A histidine on a β-strand is the landmark of this site on the target, a bacterial PTS EIIA type-2 domain-containing protein. The binder is a helical miniprotein of 89 residues. Every structure and outcome here is a computed prediction, with no experiment behind it.

Target sequence: MKLGDLLKENALIPNLSAHDKKGVLVEFAERAQAINPVLKKETVFQILHNREDLGSTAVGNGVAIPHGKVPGLDSIIAIFGRSEEGIDFQAHDEKPTHLFFVLLAPESAIGNHLQALARLSRLLKESHIREKLVNCPQEELYDFLLAEDEKI

Starting binder: MRWFREILDVFRENGLEEFIEELERAFRRALRRLERAGDPEAYEREMQRVLYDAASMVVIYKAMVERGASEAEKRRFRRRLRRRLRRVA

Predicted structure:
Amino acid sequence: MKLGDLLKENALIPNLSAHDKKGVLVEFAERAQAINPVLKKETVFQILHNREDLGSTAVGNGVAIPHGKVPGLDSIIAIFGRSEEGIDFQAHDEKPTHLFFVLLAPESAIGNHLQALARLSRLLKESHIREKLVNCPQEELYDFLLAEDEKI
Amino acid sequence: MRWFREILDVFRENGLEEFIEELERAFRRALRRLERAGDPEAYEREMQRVLYDAASMVVIYKAMVERGASEAEKRRFRRRLRRRLRRVA
């Protein structure tokens, strides 16, 4: 499954406004509704929040991958967000989180969702990719992400 | 069931084979409850949701380990995972 199938250009938030974990999840829930109005932001927020309660989705090195299954969704959606200041996302390495990939999946897409989650984790393992994502102009983000995804 | 096999594969591929026998036992118990469920489709969706959440925790865990999670963090994760799996059965 390729990132270009999941992440659309209107799903990039190059400058997250939120200052804390709850605010970040609200901002992503709002964008999810804006991308697909069938998705209700309160429902998306609750799903993301409930998943975080099982254990933070921050993987370390400034990256988090919030995710969940959303009733009524017909395909996997990815949303990218970047925070210049960083957010306390309760990462195991105690570093602030600057890069966020949210994955929302249909209830029926178990295998595909887990594969997408693993693929994003691998993409964001490389320090040069993270450094570029943090620093590059917003105009370059989408093409850069797609190009790096093709290499893995 | 294909979806359960996919979940088992996630545990195997991420170094958590110790949970496979427990998962299989919990799944068999859940299947017996499914046979008696008033709404089998709703029950199966909830089974899938709980086990999917556990599998997603495993994917995050592997990412944390690759980024240098400590032995204490690994132990905390395993406790959380066991707690989640007890809810299946």
């Amino acid at each position: 499954m390729k990132l270009g199938d999941l992440l659309k250009e209107n799903a990039l938030i190059p400058n997250l406004s939120a200052h804390d974990k709850k605010g970040v999840l609200v901002e992503f829930a709002e964008r999810a509704q804006a991308i697909n109005p069938v998705l209700k932001k309160e429902t998306v927020f609750q799903i993301l929040h409930n998943r975080e309660d099982l254990g933070s989705t921050a993987v370390g090195n400034g990256v988090a991958i919030p995710h969940g299954k959303v009733p009524g969704l017909d395909s996997i959606i990815a949303i990218f967000g970047r925070s210049e200041e960083g957010i306390d996302f309760q990462a195991h390495d105690e570093k602030p989180t600057h890069l966020f990939f949210v994955l929302l999946a249909p209830e029926s897409a178990i295998g595909n969702h887990l594969q997408a989650l693993a693929r994003l984790s691998r993409l964001l393992k490389e320090s040069h990719i993270r450094e570029k994502l943090v620093n590059c102009p917003q105009e370059e983000l989408y093409d850069f992400l797609l190009a790096e995804d093709e290499k893995i | 069931m294909r979806w359960f096999r996919e979940i088992l594969d996630v545990f195997r591929e991420n170094g958590l084979e110790e949970f496979i026998e427990e998962l299989e036992r919990a799944f068999r118990r859940a299947l017996r409850r499914l046979e008696r469920a008033g709404d089998p489709e709703a029950y199966e969706r909830e089974m899938q949701r709980v086990l999917y959440d556990a599998a997603s925790m495993v994917v995050i865990y592997k990412a944390m380990v690759e980024r240098g999670a400590s032995e204490a963090e690994k132990r905390r994760f395993r406790r959380r995972l066991r707690r989640r799996l007890r809810r299946v059965a």

The binder's third helix makes most of the starting contacts. Its Ser56 hydrogen-bonds to that histidine, target His67, and to target Arg51, while its Tyr52 and Ile60 pack on either side. Helix 1 rests near target Leu114, and helix 4 reaches target Leu54 and His92.

The first candidate changes binder Glu66 to Asp, and computed binding stays level. On helix 3, Glu66 only grazes target Lys125, whereas Asp packs against it. Both carry the same charge, which may explain the indifference. The starting design remains the current lead.

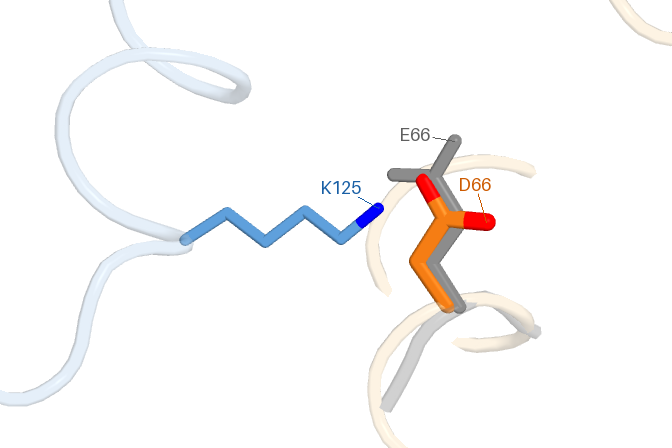
Binder Glu66 to Asp beside target Lys125, with the old side chain gray, the new one orange and the target blue. Throughout, dashed lines are the polar contacts of just the one model drawn; the text counts only contacts that most of the models share.

Ala55 to Glu with Arg67 to Lys, both on helix 3, gives a much poorer predicted binder. Glu55 meets target Leu114 as Ala did, but brings a charge to a greasy surface. Lys67 lacks the arginine's hydrogen bonds to the backbone of target Ser121 and Leu124, and binder Glu6, Gln48 and Met64 also lose contacts. Either mutation could be responsible.

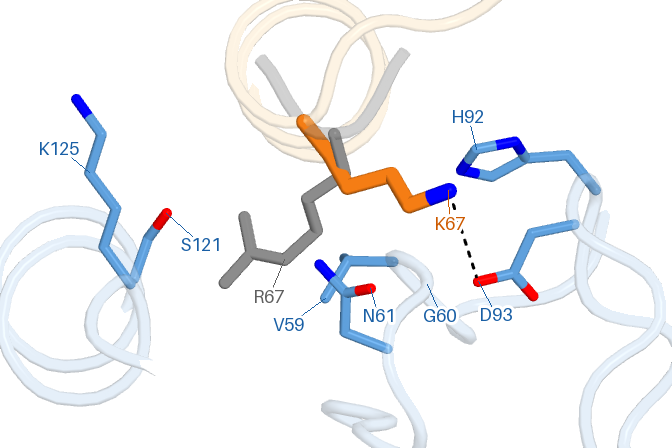
Binder Arg67 to Lys among target Val59, Asn61, Ser121 and Lys125.

Pairing Asp53 to Arg with Arg67 to Lys is predicted to be harmless. Binder residue 53 lies against target Leu54 with either charge. Lys67 again gives up the arginine's hydrogen bonds and sits near the like-charged target Arg130, while helix 1 gains some packing. Since Lys is tolerated here, Glu55 becomes the likelier culprit in the previous candidate. The current lead stands.

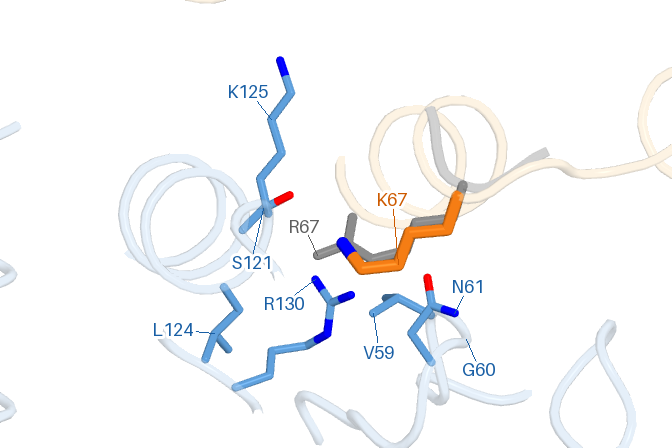
Binder Arg67 to Lys near target Ser121, Leu124 and Arg130.

With Met64 to Gln, on helix 3, the modelled interface improves. Gln preserves the methionine's packing on target Val59 and His92 and adds a hydrogen bond to the backbone of target Ala58. The backbone of binder Arg67 also bonds to target His92. An amide of similar length probably suits this loop because it can satisfy exposed main-chain groups. This becomes the current lead.

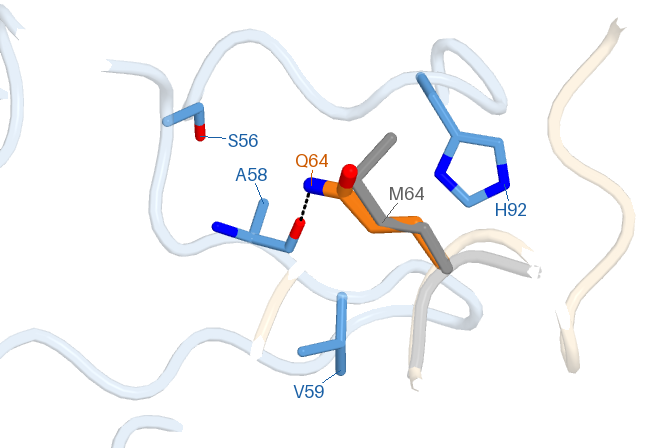
Binder Met64 to Gln with target Ala58, Val59 and His92.

Ile60 to Histo gether with Glu73 to Arg sends computed binding sharply down. Binder His60 bonds to the backbone of target Thr57 and Ile65 but loses the isoleucine's packing on target His67. On helix 4, Arg73 adds a bond to the backbone of target His92. Burying a polar ring in place of Ile may cost more than these bonds repay, though neither mutation is tested alone.

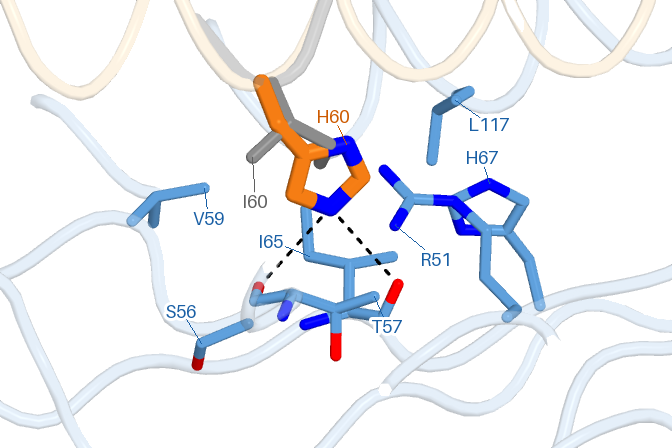
Binder Ile60 to His among target Thr57, Val59, Ile65 and His67.

The calculation strongly disfavors Ala55 to Pro combined with Glu66 to Met. Binder Pro55 still touches target Leu114, and Met66 leans on target Lys125, so the contacts offer little explanation. Proline lacks the backbone NH that a helix needs, making strain in helix 3 a plausible cause.

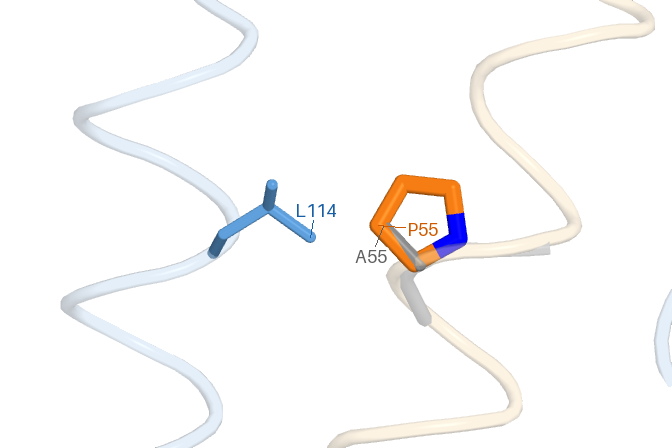
Binder Ala55 to Pro against target Leu114.

Glu73 to His plus Arg84 to Gln, both on helix 4, makes a better predicted binder. The new residues keep the old partners, target His92 and Leu54 respectively. Binder Gln64 gains a bond to the backbone of target Ser56 and binder Ala69 settles against target His92, although the backbone bond from binder Arg67 disappears. Neutral side chains may sit more comfortably here, but the credit cannot be divided. Both mutations join the current lead.

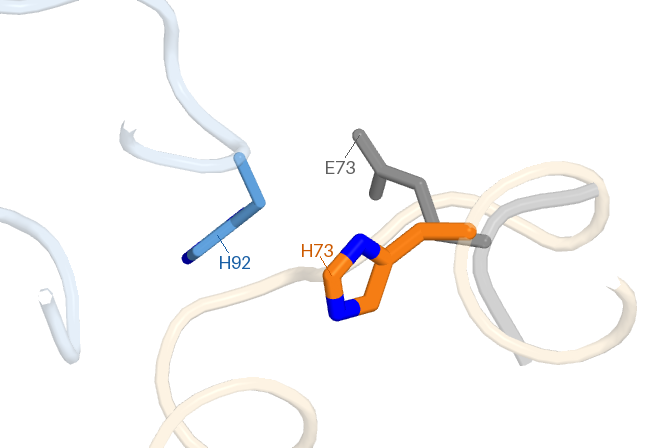
Binder Glu73 to His beside target His92.

Glu6 to Met, on helix 1, leaves computed binding about where it was. Glu packs on target Ile110 and bonds to the backbone of target Gly111, while Met simply rests on Gly111. Binder Gln64 also loses its bond to target Ser56. Neither bond seems essential, and Glu6 stays.

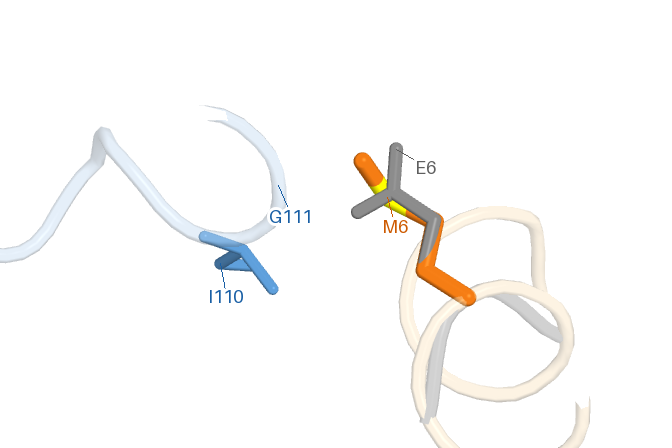
Binder Glu6 to Met near target Ile110 and Gly111.

Ser56 to Phe with Ala69 to Ser is predicted to be very harmful. The binder can no longer be placed reliably, so there are no new contacts to read. Its Ser56 had bonded to target Arg51 and His67, and its loop residue Ala69 had touched target His92. A bulky ring in that tight polar spot is the likelier problem, though this is an inference.

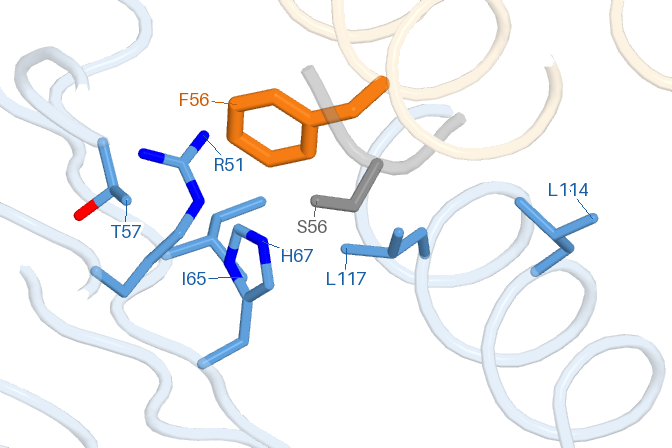
Binder Ser56 to Phe with target Arg51, Thr57, Ile65 and His67.

The calculation is indifferent to Arg45 to Lys, on helix 3. Arg only brushes target Glu107, whereas Lys forms a salt bridge with it. Ion pairs at an interface's edge compete with water, which may be why this one earns no place in the current lead.

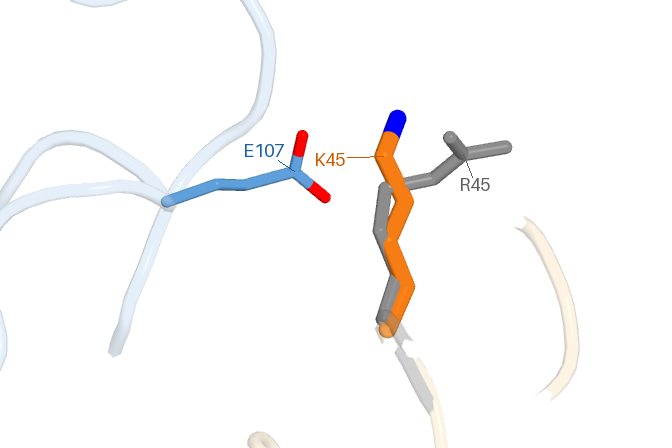
Binder Arg45 to Lys facing target Glu107.

Under Glu6 to Gln and Met57 to Lys, the modelled interface deteriorates badly. Binder Gln6 retains the bond to target Gly111. Lys57, on helix 3, puts a charge where Met covered target Leu54, while binder Gln84 loses that leucine and Gln64 its bond to target Ser56. Because position 6 tolerated Met, suspicion falls mainly on Lys57.

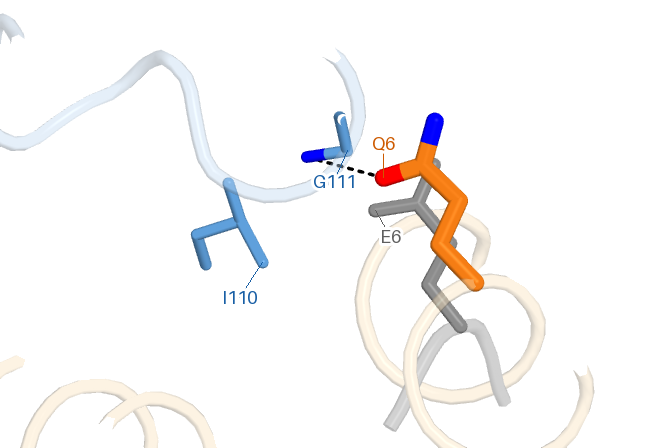
Binder Glu6 to Gln near target Ile110 and Gly111.

Val59 to Phe alongside Gln84 to Trp yields a poorer predicted binder. On helix 3, Phe keeps the valine's contacts with target Leu117 and Ala118 and extends to target Ser121, but Trp84 hardly reaches target Leu54. Binder Ser56 gains a backbone bond to target Arg51, while binder Glu6 and Gln64 lose hydrogen bonds. The added bulk may shift how the binder sits.

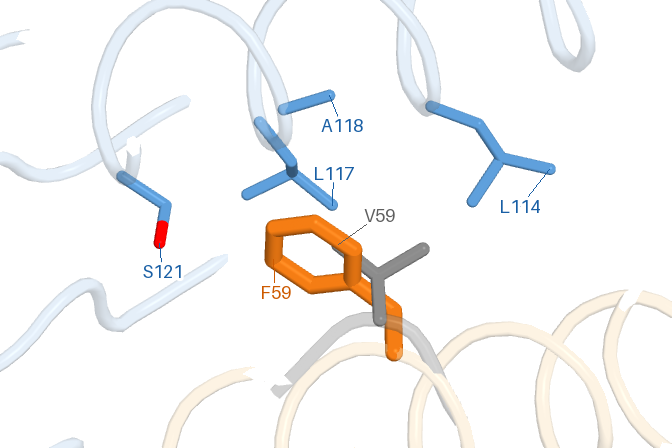
Binder Val59 to Phe against target Leu117, Ala118 and Ser121.

Arg67 to Asn is favored by the calculation. The binder's Arg had stretched to target Ser121 and Lys125. Asn instead bonds to target Asn61 and the backbone of target Val59, and its own backbone bonds to target His92. Binder Ile7 and Val10 also gain packing. A short amide appears to fit this loop, and shedding positive charge near target Lys125 may help, something Lys could not offer. This is now the current lead.

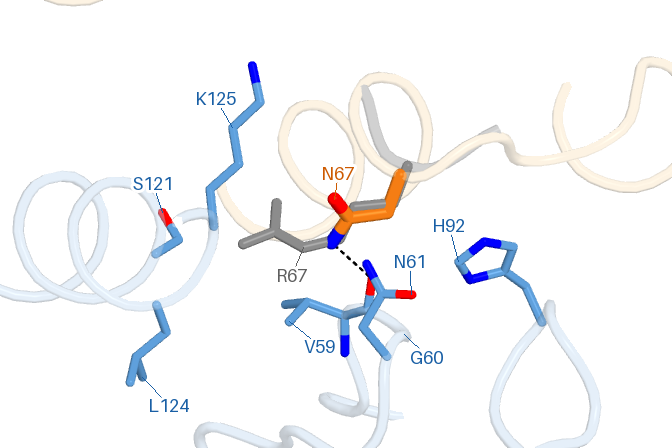
Binder Arg67 to Asn among target Val59, Asn61, His92 and Lys125.

Val10 to Ala with Gln48 to Met is predicted to be harmless. On helix 1, Ala loses target Gly111 but keeps Leu114 and Gln115. On helix 3, Met keeps target Ile110 but cannot hydrogen-bond to target Lys69. A new bond from binder Glu13 to target Gln115 may offset these losses. Neither mutation is kept.

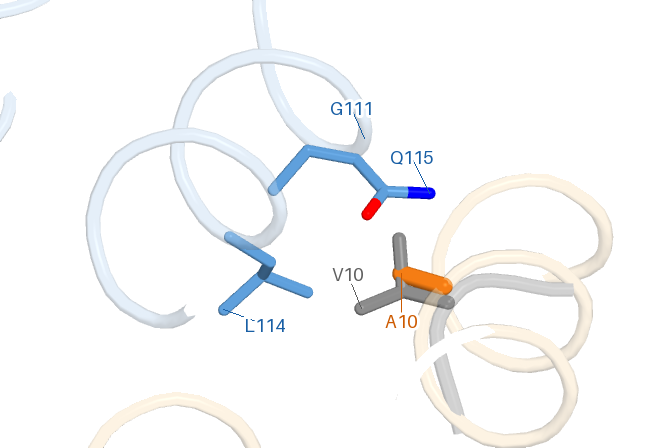
Binder Val10 to Ala near target Gly111, Leu114 and Gln115.

His73 to Gln makes no clear difference to computed binding. The binder trades packing on target His92 for a bond to its backbone. Binder Gln64 gains a backbone bond to the same histidine as Ala69 loses touch with it. The exchange looks even, and His73 stays.

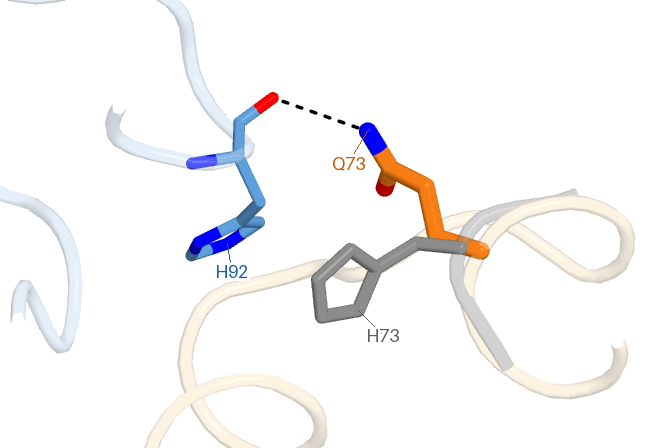
Binder His73 to Gln beside target His92.

The best design overall carries Met64 to Gln, Arg67 to Asn, Glu73 to His and Arg84 to Gln. It is a far better predicted binder than the start, and its interface is modelled with confidence.

Final binder: MRWFREILDVFRENGLEEFIEELERAFRRALRRLERAGDPEAYEREMQRVLYDAASMVVIYKAQVENGASEAHKRRFRRRLRRQLRRVA

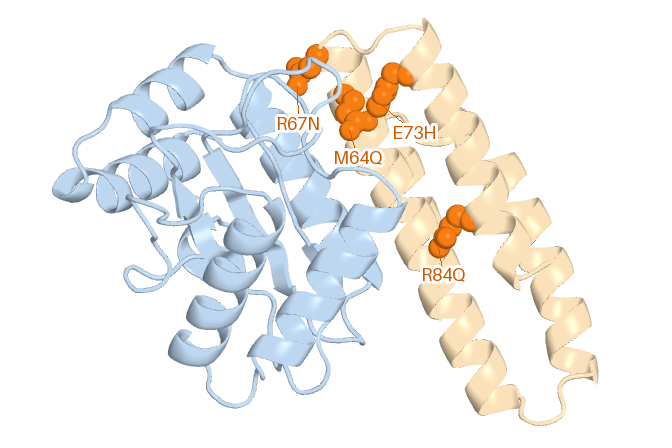
The final complex, with the target pale blue, the binder pale orange and the side chains changed from the start as orange spheres.

For this target, the predictions favor neutral amides at binder positions 64 and 67, bonding to the target loop from Ser56 to Asn61. These have the clearest support, since each was changed alone. Uncharged residues also seem to suit binder positions 73 and 84, against target His92 and Leu54.

The favored core keeps binder Ser56 at target Arg51 and His67, with nonpolar Ala55, Met57, Val59 and Ile60 covering target Leu54, Val59, Leu114 and Leu117. Binder Tyr52 makes extensive contacts but was never varied. Binder positions 6, 10, 45, 48 and 53 look more forgiving.

Judging from paired mutations, the things to avoid in the binder are charge at 55 or 57, proline within helix 3, a polar ring at 60, and aromatic bulk at 56, 59 or 84. Extra hydrogen bonds or salt bridges do not by themselves raise predicted binding, which seems to benefit when they are added with the core packing left intact.